User: The target is the ADF-H domain-containing protein from Trichoplax.

Target sequence: MTSGVTLGENVLSTYDDCQLRHKYKFILFKLNDNKTQIVVEDAVTEGSYEDLLARLPEDDGRFAVYDFQYFTADGGERNKLVLIAWVPDTAKIKVKMVYASSKENLKKELNGIHLHVQATDKDELDKDDILSKLSAGGSK

Starting binder: SSGELTEEDLEEIREDLRIFMEFAEYYRRLARNAKSPEEREFYYRALRDVRREFFEMMARKIRRMRAR

This is the structural model for those sequences.
């Protein structure tokens, strides 16, 4: 059994840039090669949700943060951060267990996430479903 | 036949269970040796998430095996 997974040096600063400064539309995180740390894979200033989905590998895990923009019933604009845990069924079981055990650490360290989504296939990451959950639980 | 698990299916399940139990024992050991109640609760939450992931994964796997 390997030791627990930690957050790499730039994870929190990159997330803060996203949360506080709205610098990035989305961030991708992955395990480093020896699976001891979660590291920033990329931080994207301009990109669509579909661009993020296209980056998710078919047989490996990822964490991602996406800045969803939506409008309330009265027309107010909102931006809400969503944390996605991508853990496809085709990933190796050890990978699945490492991502599962790392989720609590990310939740603890990444303040201001409005919705946590775990997905094993891209159908579970439908944009309209996520937006519906954000608006139902948001600015009310 | 439909709905039955083969011996190959059972061996895959047994190996997955071994791997899960190693992770679970690791986190139980970390919780047992935790230096504060907050650290212990953190490890128990990680264990909860590992346990949930395993059982949900296994349920999906068994459904696929039985559908063949």
């Amino acid at each position: 059994m390997t030791s627990g997974v930690t957050l790499g040096e730039n994870v929190l600063s990159t997330y803060d840039d996203c949360q506080l400064r709205h610098k990035y539309k989305f961030i991708l995180f992955k395990l480093n090669d020896n699976k001891t740390q979660i590291v920033v894979e990329d931080a994207v200033t301009e990109g669509s949700y579909e661009d993020l989905l296209a980056r998710l590998p078919e047989d490996d895990g990822r964490f991602a943060v996406y800045d969803f923009q939506y409008f309330t019933a009265d027309g107010g604009e909102r931006n809400k951060l969503v944390l996605i845990a991508w853990v496809p069924d085709t990933a190796k079981i050890k990978v699945k267990m490492v991502y599962a055990s790392s989720k609590e650490n990310l939740k603890k360290e990444l303040n201001g996430i409005h919705l946590h989504v775990q997905a094993t296939d891209k159908d579970e990451l439908d944009k309209d479903d996520i937006l519906s959950k954000l608006s139902a639980g948001g600015s009310k | 036949s439909s709905g039955e698990l083969t011996e190959e299916d059972l061996e895959e399940i047994r190996e997955d269970l071994r791997i899960f139990m190693e992770f679970a024992e690791y986190y139980r050991r970390l919780a047992r040796n935790a230096k504060s109640p907050e650290e212990r609760e953190f490890y128990y939450r990680a264990l909860r998430d590992v346990r949930r992931e395993f059982f949900e994964m296994m349920a999906r796997k068994i459904r696929r095996m039985r559908a063949r």

All structures and binding effects here are computed, not measured.

What does D16E+E53V do to the binder?

Advisor: Predicted affinity stays about level, so the starting design remains the reference. In helix 1, E16 touches target I93 as D16 did. In helix 2, V53 gives up the glutamate's hydrogen bond to target Q118 but keeps contact with M97 and A100 and adds K96. Nonpolar contact may offset the lost bond.

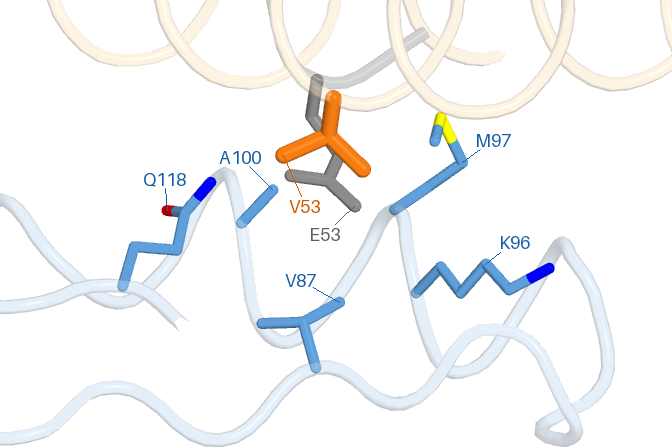
E53V near target K96, M97, A100 and Q118, with the old side chain gray, the new one orange and target residues blue. Throughout, dashed lines are the polar contacts of just the one model drawn; some don't hold up in repeat predictions, and the text doesn't count them.

User: How about D16E+F54L+R60Q?

Advisor: It comes out far behind in the prediction, with no reliable binding arrangement. In the reference, helix 2 sets F54 against target I93 and M97, and R60 forms a salt bridge with target D89. Shrinking the one and neutralizing the other could both cost, but neither can be separated from D16E.

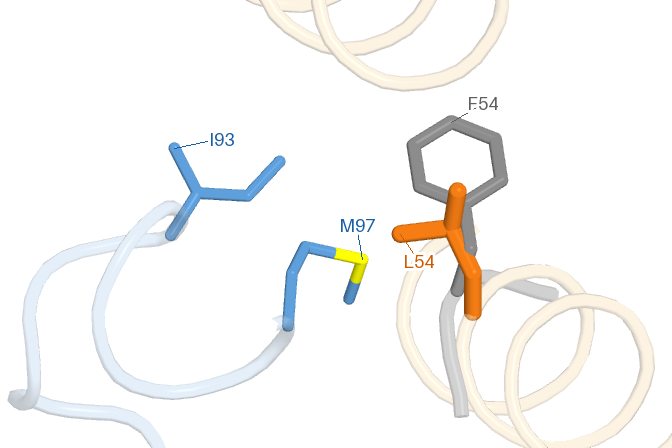
F54L beside target I93 and M97, with the variant laid onto the earlier design's pose.

User: And F23Y+Y26W, in helix 1?

Advisor: Predicted affinity falls sharply. Y23 keeps target M97 and V98 but loses K94. Y26 lay along target M1, T2 and S3, whereas W26 only grazes G4, perhaps because the larger ring fits poorly there. Binder R48 also loses its salt bridge to target E104.

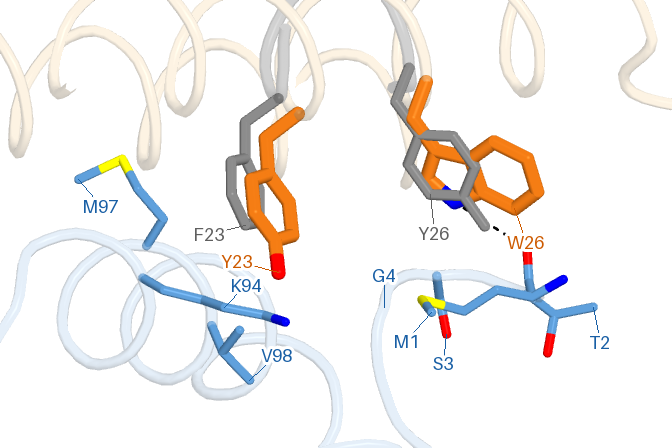
F23Y+Y26W with target M1 to G4, K94, M97 and V98.

User: What happens with A46H+E53Q+F54M, in helix 2?

Advisor: The set is predicted to be very harmful, and the binder finds no dependable placement. A46 sat just within reach of target S101 and E104, E53 bonded to Q118, and F54 covered I93 and M97. Crowding at 46 or loss of the ring at 54 is plausible, but unproven.

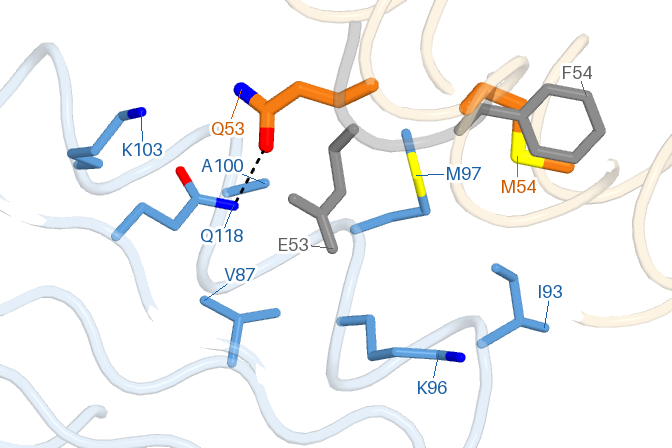
E53Q+F54M near target I93, M97, A100 and Q118.

User: What about I19T+A46E+F54V?

Advisor: This also lands far behind in the prediction, and how it would sit is uncertain. Binder I19, in helix 1, and F54 both rested against target I93, so smaller side chains probably strip nonpolar cover from it. E46 would also bring negative charge near target E104.

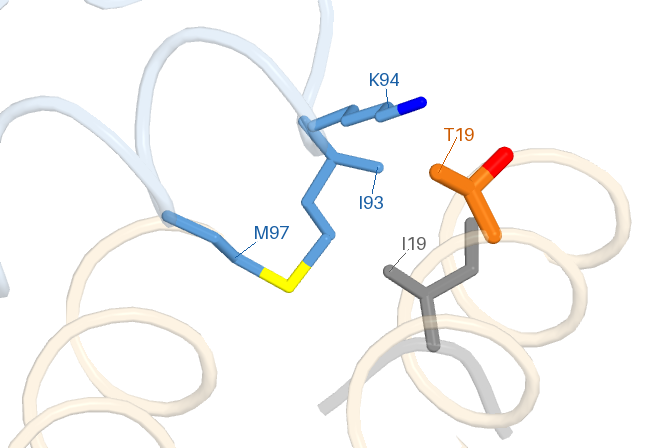
I19T near target I93, K94 and M97.

User: And D16E alone?

Advisor: Predicted affinity drops steeply. E16 still touches target I93, while the distant bridge from binder R48 to target E104 disappears. The contacts do not explain so large a fall, especially as D16E was tolerated alongside E53V. It also means D16E+F54L+R60Q says little about F54L or R60Q.

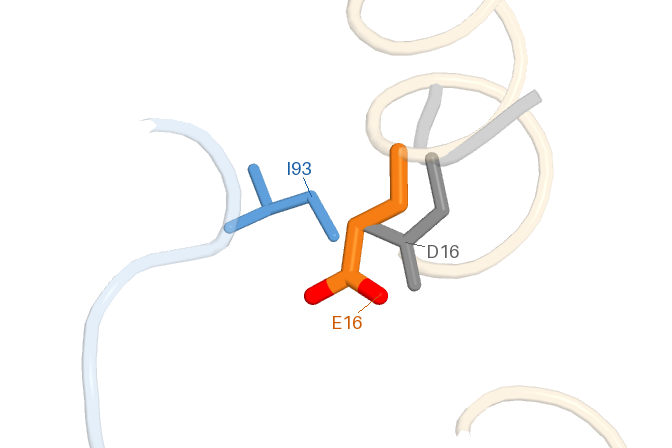
D16E beside target I93.

User: How does D49H, in helix 2, fare?

Advisor: It is predicted to be strongly harmful. D49 touched target K103 and sat near the like charge of E104; H49 removes that repulsion and contacts A100, K103 and E104. However, binder E53 and F54 lose target M97, and the R48 bridge breaks. New contacts form elsewhere, including binder F20 with M97, suggesting a shift to a less favorable fit.

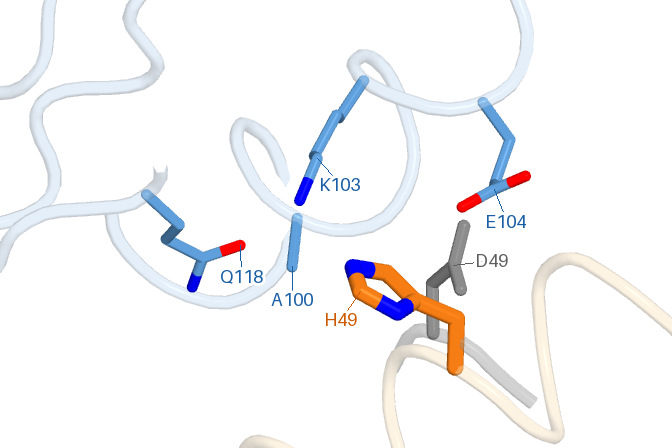
D49H with target A100, K103 and E104.

User: What does S2L+Y26H give?

Advisor: This variant comes out ahead in the prediction and becomes the reference. Binder position 2, in a loop, has no lasting target contact before or after. H26 brushes target T2, S3 and G4, where tyrosine lay more firmly against M1 to S3. A smaller ring may suit the target's N-terminus, but lighter contact does not readily explain the gain, and neither replacement is isolated.

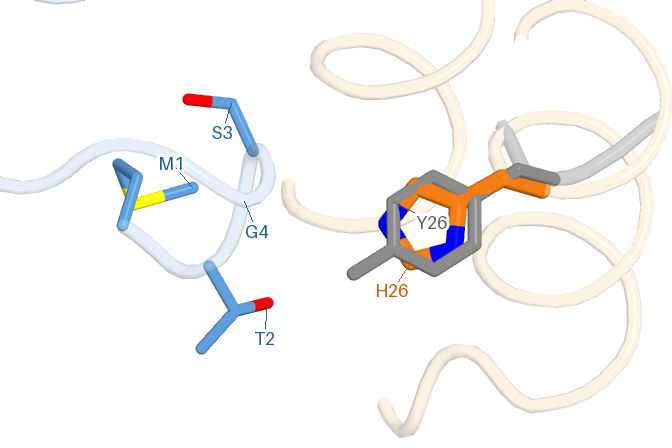
Y26H next to target M1, T2, S3 and G4.

User: And F23Y+F42W?

Advisor: Predicted affinity hardly moves, and the reference stands. Y23 holds target K94, M97 and V98 and adds M1. W42, in helix 2, keeps target N105 but loses E104. Binder V50 loses target A100, and the R48 bridge goes too, so that bridge seems dispensable. Tyrosine at 23 is tolerated here, which casts suspicion on W26 in the earlier pair.

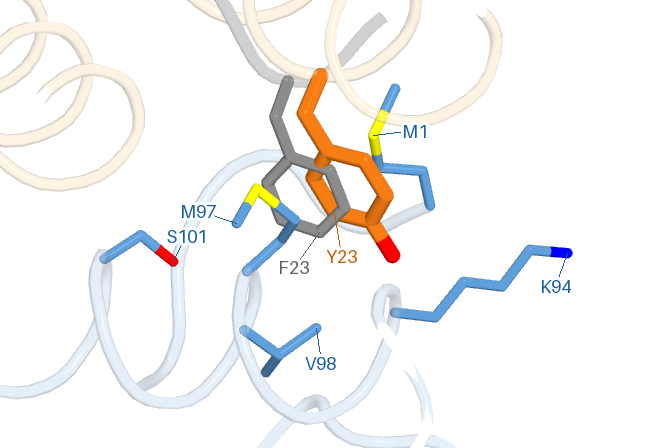
F23Y among target M1, K94, M97 and V98.

User: What about Y27H, in helix 1?

Advisor: The prediction puts it behind. Y27 touched and hydrogen-bonded to target S101, while H27 bonds to the backbone of S3 instead. Binder V50 gains target M97, but F23 loses K94 and R48 loses E104. Histidine may be too short to reach the target helix.

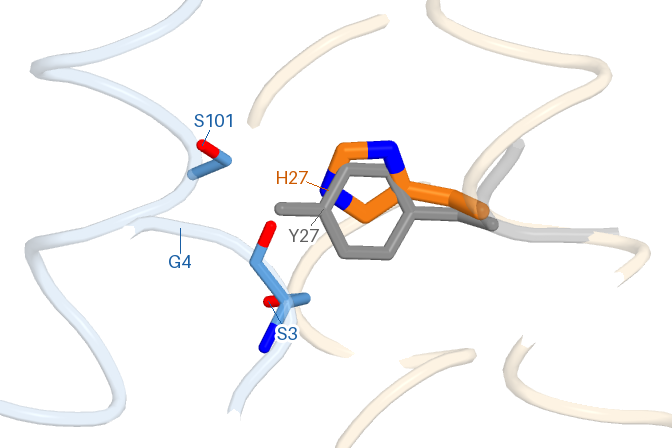
Y27H with target S3, G4 and S101.

User: How does A46V do?

Advisor: Predicted affinity rises, and this is the new reference. Alanine scarcely reached target S101, whereas valine sits against both S101 and E104, probably filling a small gap. Binder F20 gains target M97, and the improvement comes despite Y27 losing its hydrogen bond to S101.

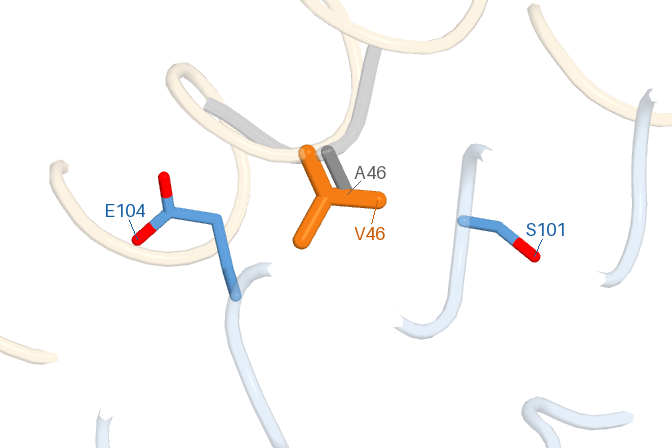
A46V beside target S101 and E104.

User: And R28A+E53V+M57Y?

Advisor: Together they are predicted to be helpful, and all are carried into the reference. Position 28, in helix 1, stays clear of the target. V53 keeps target M97 and A100 without the Q118 bond. Y57, in helix 2, retains methionine's contacts with target I93 and K96 and extends to D89. Binder Y27 gains target S3, while D16 loosens from I93. The broader ring at 57 is a plausible contributor, though the credit cannot be divided.

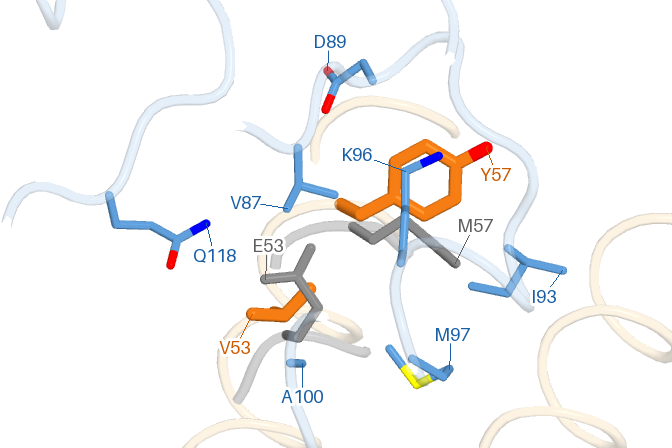
E53V+M57Y near target D89, I93, K96, M97 and A100.

User: What comes of R45Q+R52W+R60Q, in helix 2?

Advisor: A large fall in predicted affinity. Q45 still touches target E104 but cannot form arginine's salt bridge, and Q60 keeps only a faint contact with target D89. Binder Y57 and R64 lose D89 as well. W52 removes a repulsion with target K103 but makes no stable contact. Losing the charge pairs at both acidic sites is the likely cost.

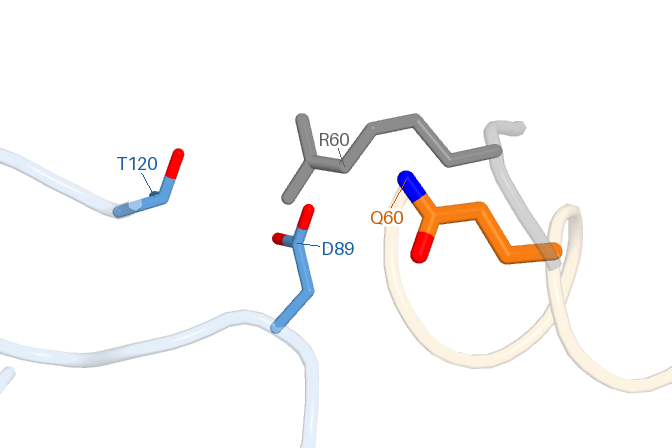
R60Q near target D89 and T120.

User: And D16V+R64Q?

Advisor: The pair comes out behind in the prediction. V16 meets target I93 more fully than aspartate did, but binder I19 loses that residue, and V50 and V53 slip off target A100. Q64, in helix 2, gives up the salt bridge to target D89. Either that loss or the rearranged packing could be responsible.

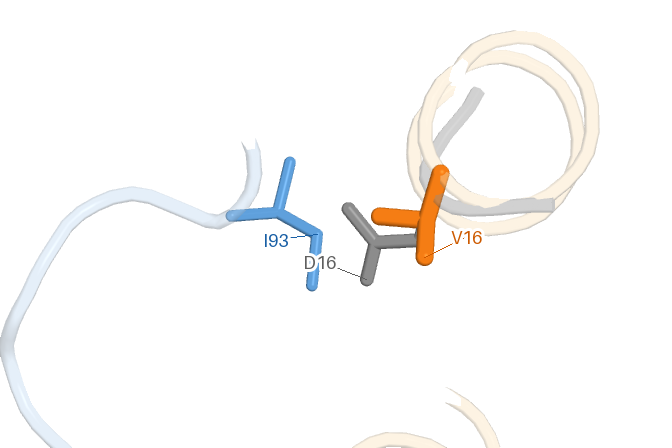
D16V beside target I93.

User: What does D49R do?

Advisor: It is predicted to be harmful. Arginine turns the repulsion with target E104 into a salt bridge and touches A100 and K103, but it brings positive charge close to target K103 and K107, which may outweigh the gain. Both replacements at 49 are also larger than aspartate, so size could matter.

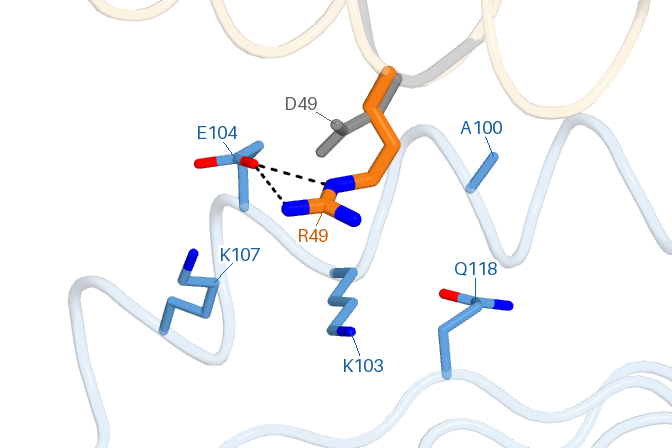
D49R among target A100, K103, E104 and K107.

User: How about I19E?

Advisor: Predicted affinity falls a long way. I19 nestled against target I93 and K94, while glutamate only skims them and M97. Despite some new contacts nearby, binder F23 loses target K94, V53 loses M97 and Y57 loses D89. A charge seems ill suited to this largely nonpolar patch, even with a lysine close by.

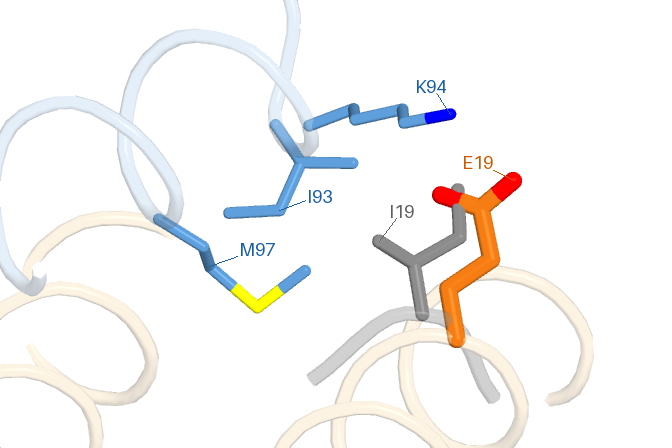
I19E near target I93, K94 and M97.

User: And I19V?

Advisor: It is predicted to be harmless but no better, so I19 stays. Valine preserves the contacts with target I93 and K94, although binder H26 eases off target S3 and R60 off D89. Together with I19E, this suggests that nonpolar character matters more here than exact size.

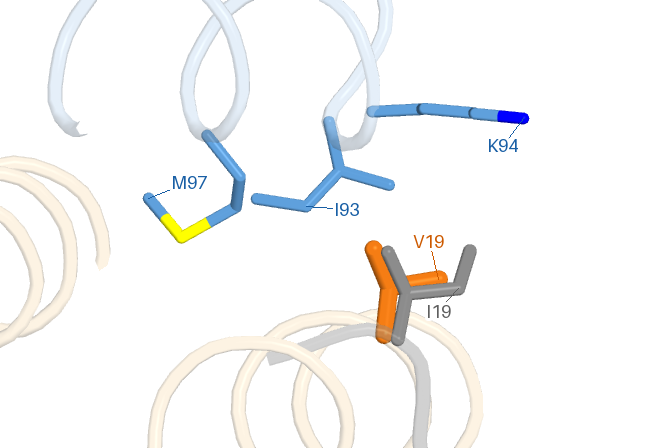
I19V near target I93, K94 and M97.

User: What about L10R, in helix 1?

Advisor: Predicted affinity is essentially unchanged, as is the reference. Neither leucine nor arginine makes lasting contact with the target, which probably explains the indifference.

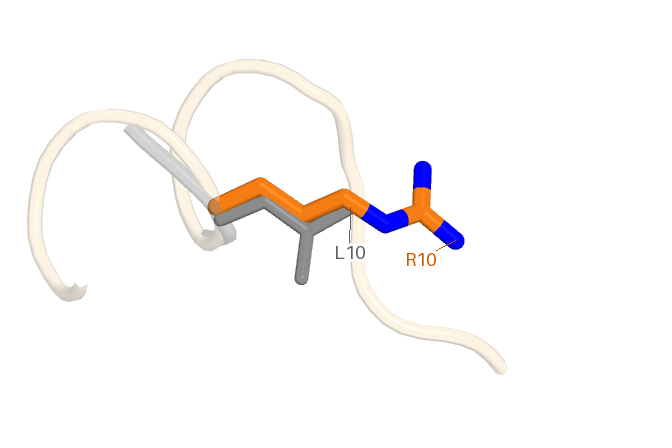
L10R, with no target residue close enough to be drawn.

User: And R45Y+R52S+Y57H?

Advisor: This one trails the reference in the prediction. Y45 loses the contact and salt bridge with target E104, while S52 removes the repulsion with K103 and touches nothing steadily. H57 keeps target I93 and K96 and hydrogen-bonds to K96, but no longer reaches D89. Binder F54 loses target I93. The lost bridge and the smaller ring may both contribute.

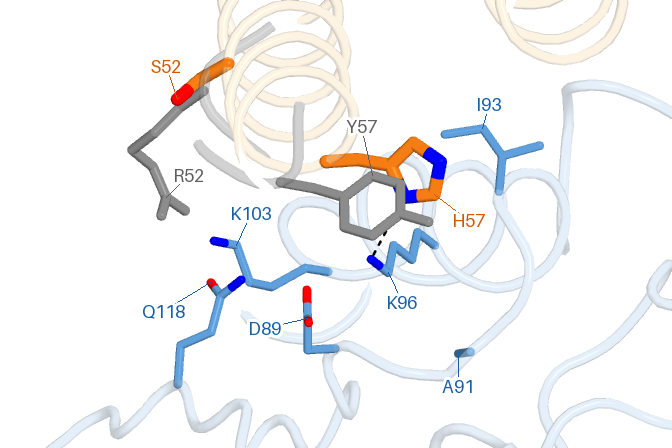
Y57H+R52S near target D89, I93, K96 and K103.

User: Which design is best overall?

Advisor: The one carrying S2L+Y26H+R28A+A46V+E53V+M57Y. It comes out far ahead of the start in the prediction, and its interface is modelled with confidence.

Final binder: SLGELTEEDLEEIREDLRIFMEFAEHYARLARNAKSPEEREFYYRVLRDVRRVFFEYMARKIRRMRAR

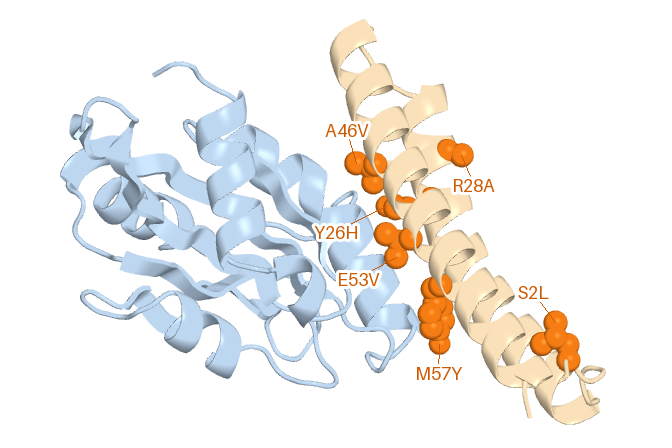
The whole final complex, with the target pale blue, the binder pale orange and the side chains that differ from the start as orange spheres.

User: What does this target want from a binder?

Advisor: The predictions favor nonpolar cover along the target helix, around I93, M97, V98, A100 and S101. The binder supplies it with isoleucine or valine at 19, aromatic rings at 20, 23, 54 and 57, and compact valines at 46, 50 and 53. Near the target's N-terminus, they favor tyrosine at 27 and, less certainly, histidine at 26.

They also favor positive charge facing the acidic sites: binder R45 against target E104, and R60 and R64 against target D89. Every variant that removes one of these falls behind, though each carries other replacements too.

The predictions argue against glutamate at binder 19, histidine at 27, and histidine or arginine at 49, even where these create attractive new contacts. Glutamate at 16 is risky, and so, on evidence from combined replacements only, are tryptophan at 26 and loss of the ring at 54.